The target was a polyketide cyclase/dehydrase, or possibly one domain of it, and the binder was a helical miniprotein of 83 residues.

Target sequence: MALAKVSKEFPVAPDRVWTVLTDPHRFEQWLTVHTKWKELPPAQLSAGATMTEVLSIMGMANTITFTVVDYDAPNTTKFSGTGMAGAQISFTLTVTPQGDNNSLVTIDAEFISQMMVGAIGGAIERASTRELDASLTKLAGLLA

Starting binder sequence: SFEKNVQFNIKFLEEQAEEIKKKEEDGDDEDEVEKDKKSAKMFAEFIEDYFKDESKKVGGKKAEETIKEMEEAVSELKKKLFN

Folding the sequences together gives this model.
Amino acid sequence: MALAKVSKEFPVAPDRVWTVLTDPHRFEQWLTVHTKWKELPPAQLSAGATMTEVLSIMGMANTITFTVVDYDAPNTTKFSGTGMAGAQISFTLTVTPQGDNNSLVTIDAEFISQMMVGAIGGAIERASTRELDASLTKLAGLLA
Amino acid sequence: SFEKNVQFNIKFLEEQAEEIKKKEEDGDDEDEVEKDKKSAKMFAEFIEDYFKDESKKVGGKKAEETIKEMEEAVSELKKKLFN
């Protein structure tokens, strides 16, 4: 198992952050692991909605059909799916208000696979954390 | 690029094999070290298969040379960890 959790404070109102963070058409502008959509999510996200995304992880293309397993606008949403070699992959996006014009954005990524234990799991954790940190930096630039 | 992605993973495999051997030399938990070795082998074989398939799509002498480097790296990881 590999777990990556990153957070960043944004000097941006929570509702505005939520709108950009959860807009699939914007992923290509900030989410560094995003390559493309094969099937765009519906305009209105809800639990049970599906979307098919190609992610680049360690230079390997992964086509994943995600299901929205939790959608609590404007606070949090979680997507889960199965990737290459049966790996279970989930992302949780959270916006926590830090006042009227400030927000804490948290991204939790979970990868469950027999290949991702011990030293390999730890290394994938570090690589994923680096990618998600870079993504949050790009998101900050987009919201500025 | 294909070549950059393969080279990144070759370096990743070399670093992981060295880290696991250091744990073994330092006398770390034998069960944990053995799990690390099996995980590294599974991952190495998985990425070898992935990039072999990608090299067929890319084609050409450069892709063939690059995948030979990956195969050698996987072989060396197996030798280092399983002897």

The site was largely nonpolar. It comprised the target's M58–A61 segment, M84 and A85, and the Q114–G118 loop leading into a helix bearing A119, I120, A123, I124 and R126. The binder met it with helix 1 (including N5, F8, N9, F12 and Q16) and helix 2 (D36 to F51). All structures and binding effects below, however plausible, were computed rather than measured.

Variant N9Y/F51V behaved in the model as a compromised binder relative to the starting design. The binder's N9 had hydrogen-bonded to the backbone of target M58, and F51 had rested against target M60. The variant could not be placed reliably. Tyrosine lacks asparagine's compact amide and valine has less reach than phenylalanine, so either replacement could have been responsible.

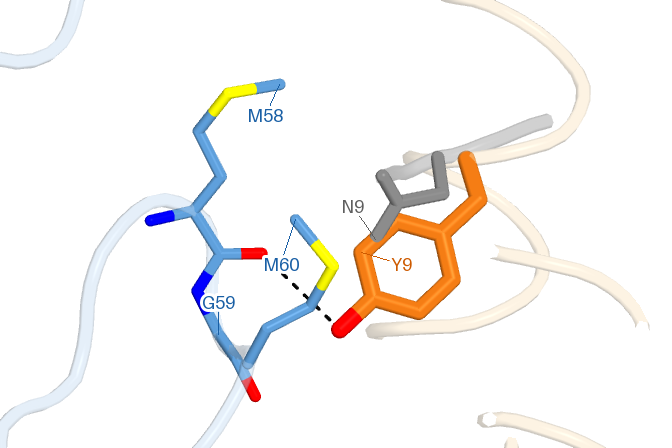
N9Y near target M58, G59 and M60, with the old side chain in gray, the new one in orange and target residues in blue. Here and below, any dashes link polar atoms that lie close in one sampled model; only those that persist from model to model count as bonds in the text.

Modeling suggested that, upon replacement with F8D and Q16F, the binder lost affinity for the target. F8 had lain against target M58, whereas D8 made no lasting contact, consistent with a short, charged side chain being a poor partner for methionine. F16 kept the contact with target I120 and added A119, but the binder's A40 and M42 lost their contacts with I120 and Q114, respectively.

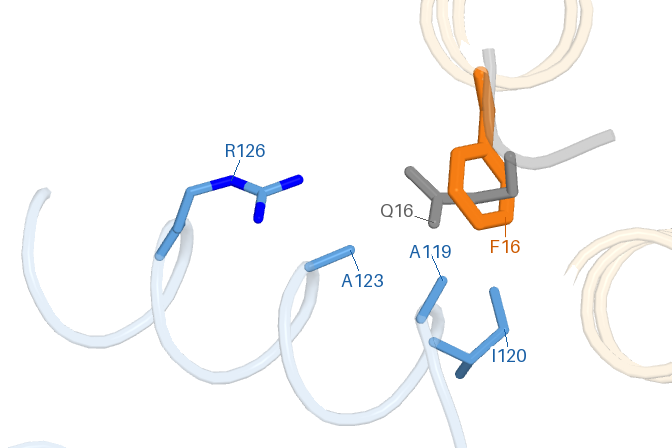
Q16F with target A119, I120, A123 and R126.

N9K with I20V was expected to weaken binding. K9 preserved the hydrogen bond to the target's M58 backbone and also leaned on that residue, while V20 gave up isoleucine's marginal contact with target A119. Although binder F43 gained target M60, packing was lost between N5 and target G59, F8 and M58, and A40 and I120. The longer lysine may have unsettled its neighbors.

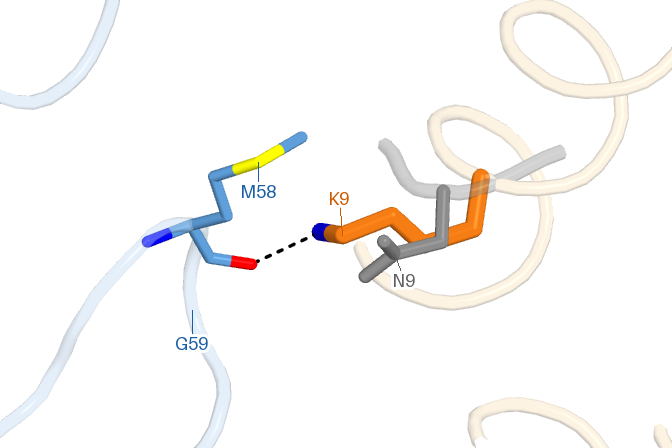
N9K beside target M58 and G59.

The F43Y/F46Y/Y50I variant was predicted to bind far worse. In the starting design, F43 had contacted target M58 and I120, F46 had covered M84, A85 and M115, and Y50 had lain against M60 and M84 while hydrogen-bonding to the A61 backbone. Isoleucine cannot form that side-chain bond, but with no dependable model of the complex, the loss could not be traced to one replacement.

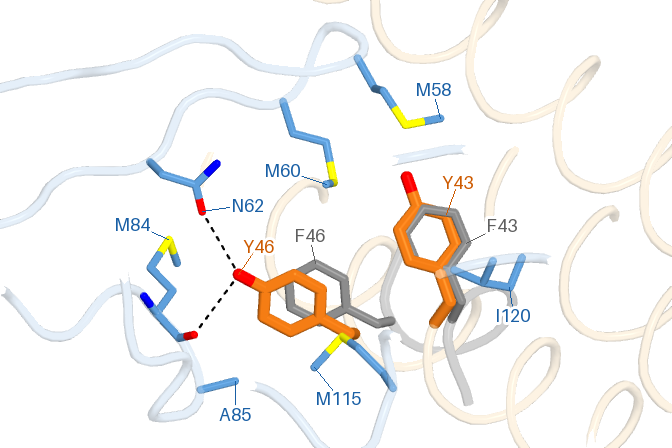
F46Y and F43Y among target M58, M60, M84, A85, M115 and I120.

Variant F46Y/I47V/Y50E behaved as a severely compromised binder in the prediction. Its placement was also uncertain. Valine shortened a side chain that had touched target M60, and glutamate put a charge where the Y50 ring had met M60 and M84. This variant shared both F46Y and the removal of Y50 with the previous one, so their effects could not be separated.

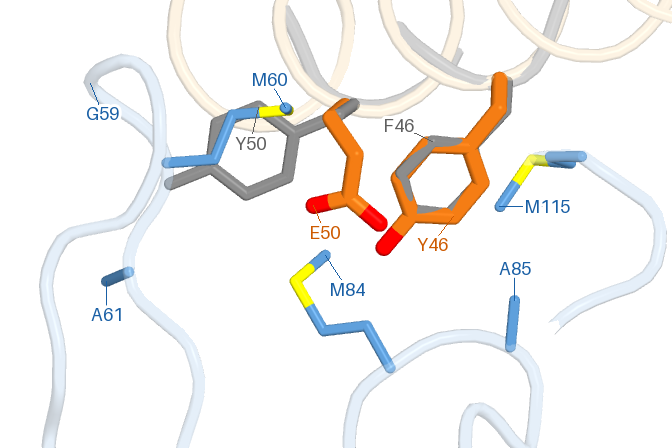
F46Y and Y50E near target M60, A61, M84 and M115, with the variant laid onto the earlier design's pose.

Upon replacement with F8Y, N9Y and F51D, the modeled binder lost much of its affinity. No trustworthy binding mode emerged. The original residues had engaged the target's M58 side chain, M58 backbone and M60, respectively. An aspartate beside M60 would plausibly be costly to bury, although N9Y had also appeared in the first unfavorable variant.

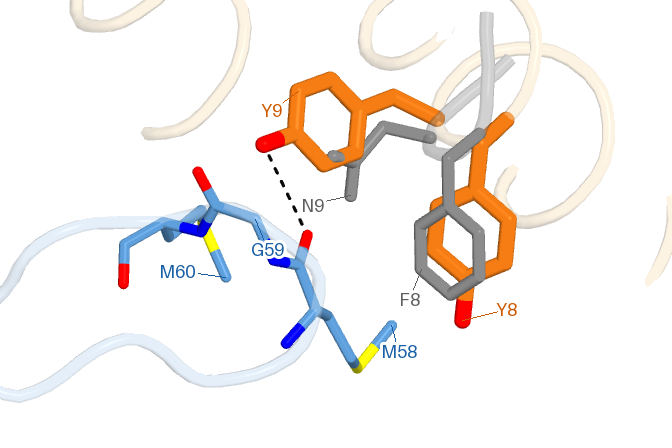
N9Y and F8Y alongside target M58, G59 and M60.

Q16Y with F43Y was expected to reduce binding. Y16 reached target A119 as well as I120, and Y43 kept I120 while exchanging M58 for M60 and M115. However, the binder's D36 lost its hydrogen bond to the target's A119 backbone, and A40 lost contact with I120. The larger side chains may have kept helix 2 from seating closely.

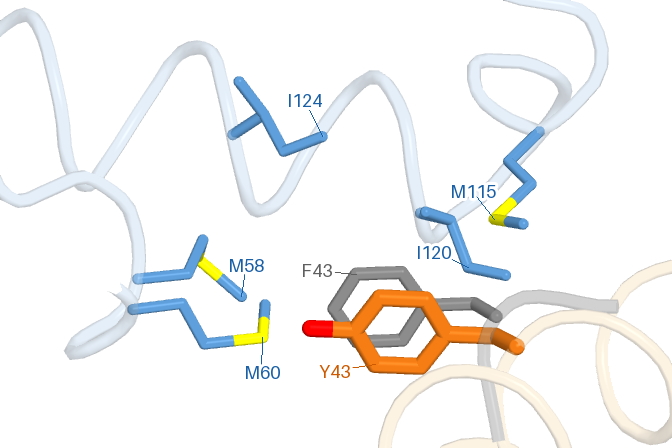
F43Y amid target M58, M60, M115, I120 and I124.

The N9M/A40L/M42F variant was predicted to bind much more weakly. Methionine removed the amide that had bonded to the target's M58 backbone, leucine added bulk facing I120, and phenylalanine put a rigid ring where flexible M42 had met Q114 and M115. The complex was too uncertain to show which mattered.

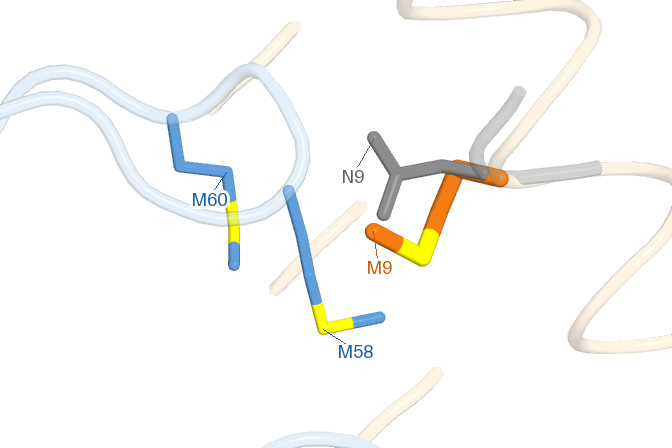
N9M next to target M58 and M60.

Variant Q16I/F46Y behaved in the model as a greatly improved binder and became the best design so far. I16 contacted target A119 in addition to I120, and Y46 kept the ring's contacts with M84, A85 and M115. Binder E19 gained contact with A119, while A40 eased away from I120. Isoleucine may have suited this nonpolar patch better than glutamine without the bulk of a ring, though neither replacement was tested alone. F46Y was evidently compatible with the interface, which cast suspicion on its earlier companions. Both replacements were carried forward.

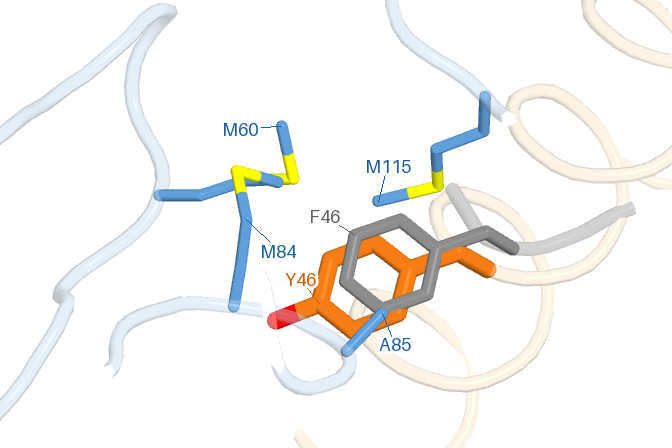
F46Y with target M60, M84, A85 and M115.

Modeling suggested that adding E19K and A40S to this design lowered its affinity. E19 had rested against target A119, whereas K19 brought a positive charge close to target R126, probably causing repulsion. S40, like alanine, only grazed target I120, and the binder's S39 lost its hydrogen bond to the M115 backbone.

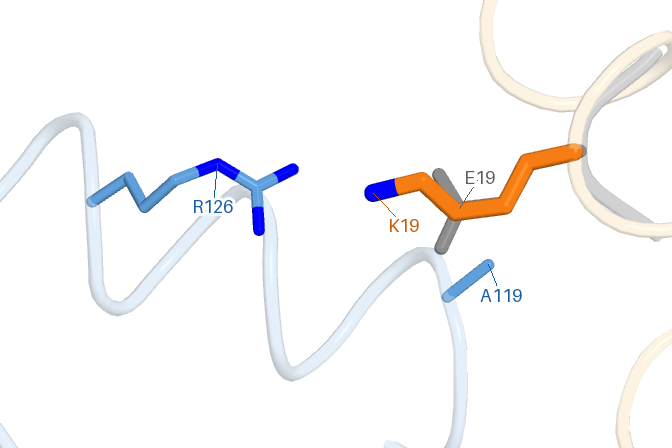
E19K near target A119 and R126.

K23R, D36S and S39G together were expected to weaken binding sharply. D36 had hydrogen-bonded to the backbone of target A119, and S39 to that of M115 and V117. S36 and G39 made only glancing contacts, and binder F12, I16 and F43 also lost packing against the target's A119–I120 patch. R23 came to rest on target G118, which apparently did not compensate for the missing backbone bonds.

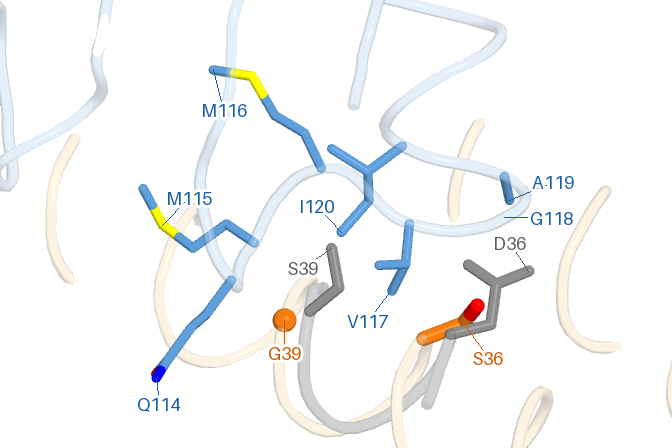
D36S and S39G along the target's Q114–I120 stretch.

The F8Y/E19Y variant was predicted to bind far worse than the best design so far. Y8 still met target M58 and Y19 still met A119, but binder S39 lost its hydrogen bond to the V117 backbone. Removing the negative charge near target R126 may have contributed, though the contacts did not explain so large a loss.

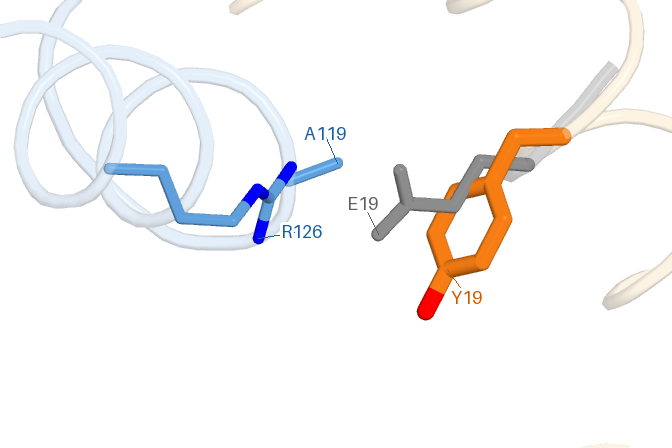
E19Y beside target A119 and R126.

Variant S39G/A40G behaved as a strongly compromised binder in the calculations. Without the serine hydroxyl, the bonds to the backbone of target M115 and V117 disappeared, and both glycines merely brushed I120. Binder F12, I16 and D36 lost packing against target I120, A119 and G118, respectively. Adjacent glycines may also have destabilized helix 2.

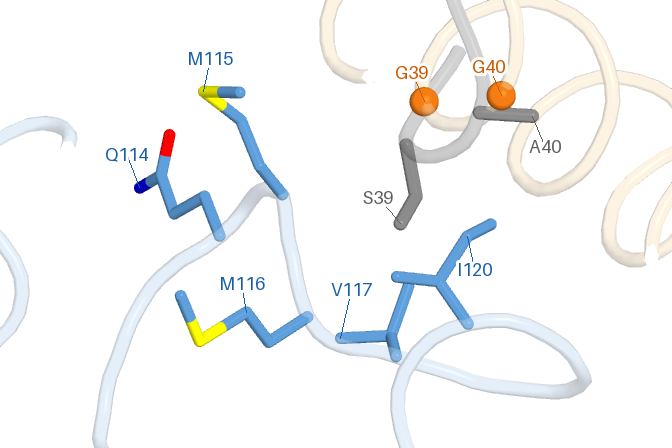
S39G and A40G facing target M115, M116, V117 and I120.

Modeling suggested a large loss of affinity upon replacement with F12I and A40L. F12 had spanned target M58, I120 and A123, whereas I12 reached only M58, and the larger L40 gained no firm contact with I120. Binder I16 picked up A123, but I20 lost A119, and D36 lost both its G118 contact and its bond to the A119 backbone. Leucine may have wedged helix 2 away from the target.

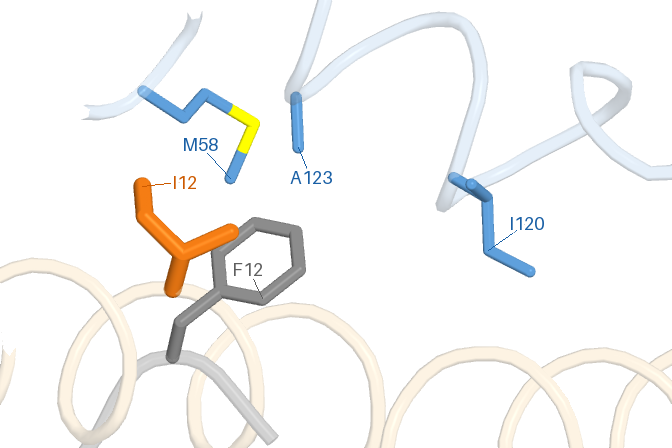
F12I with target M58, I120 and A123.

F12M, I16A and E48K together were expected to improve binding greatly, and all three were carried forward in the new best design so far. M12 still bridged target M58 and A123, and A16 kept A119, but both relinquished I120. Binder A40 now settled against I120, and S39 gained a hydrogen bond to the target's M116 backbone, although D36 packed less against A119. Slimmer side chains on helix 1 may have let helix 2 seat more snugly. Position 48 made no persistent target contact before or after, and individual contributions remained unresolved.

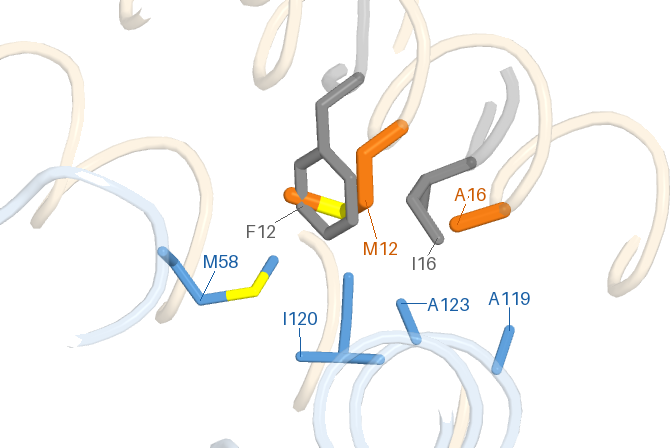
F12M and I16A near target M58, A119, I120 and A123.

The D36L/F43L/Y46W variant was predicted to bind much worse than this design. L36 touched target V117 and G118 but could not hydrogen-bond to A119. F43 had contacted target M84, M115, I120 and I124, of which L43 retained only I120, while W46 kept the partners of Y46. Binder S39 lost all its bonds to the target's M115–V117 backbone. A new salt bridge between binder E15 and target R126 was apparently insufficient to offset these losses.

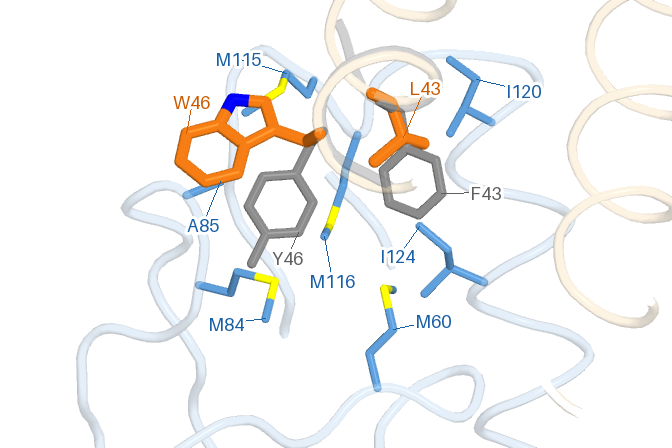
F43L and Y46W among target M84, A85, M115, I120 and I124.

Variant K23R/A40R behaved as a severely compromised binder in the model. The binder adopted a different pose. R23 contacted target A61 instead of lying near G118 and A119, and R40 left I120 to lie against M60 and hydrogen-bond to the A61 backbone. The space occupied by alanine was probably too tight and nonpolar for arginine.

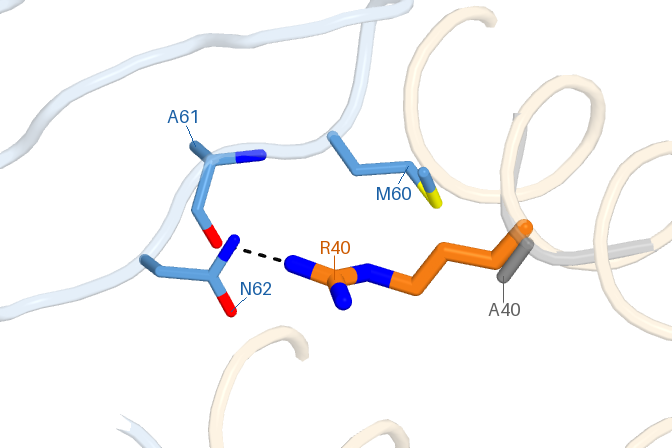
A40R near target M60, A61 and N62, with the old binder laid onto the new pose.

The best design overall was the F12M/I16A/E48K variant, which differed from the start by F12M, Q16A, F46Y and E48K. It had a confidently modeled interface and was predicted to bind far better than the starting design.

Final binder sequence: SFEKNVQFNIKMLEEAAEEIKKKEEDGDDEDEVEKDKKSAKMFAEYIKDYFKDESKKVGGKKAEETIKEMEEAVSELKKKLFN

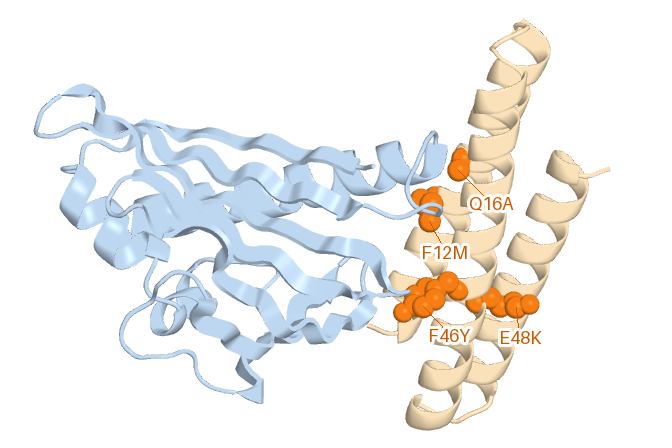
The whole final complex, with the target in pale blue, the binder in pale orange and side chains that differ from the start as orange spheres.

Overall, the predictions favored nonpolar coverage of the target's methionines and I120, held in register by hydrogen bonds to its backbone. The favored polar anchors were compact: binder N5 and N9 at target G59 and M58, S39 at M115–V117, and D36 at A119. Aromatic rings suited binder positions 8, 43, 46, 50 and 51, with F8 on target M58, F43 among M84, M115, I120 and I124, Y46 over M84, A85 and M115, and Y50 and F51 joining I47 on M60. Y50 also bonded to the A61 backbone, and M42 covered Q114 and M115. Against the target helix, the models favored a flexible methionine at binder position 12, alanines at 16 and 40, and glutamate at 19.

The predictions disfavored removing the D36 or S39 anchors, shrinking the rings or exchanging them for acids, placing bulk at 40 or a ring at 16, and bringing a positive charge near target R126. Because every variant combined replacements, these preferences remained inferences rather than isolated effects.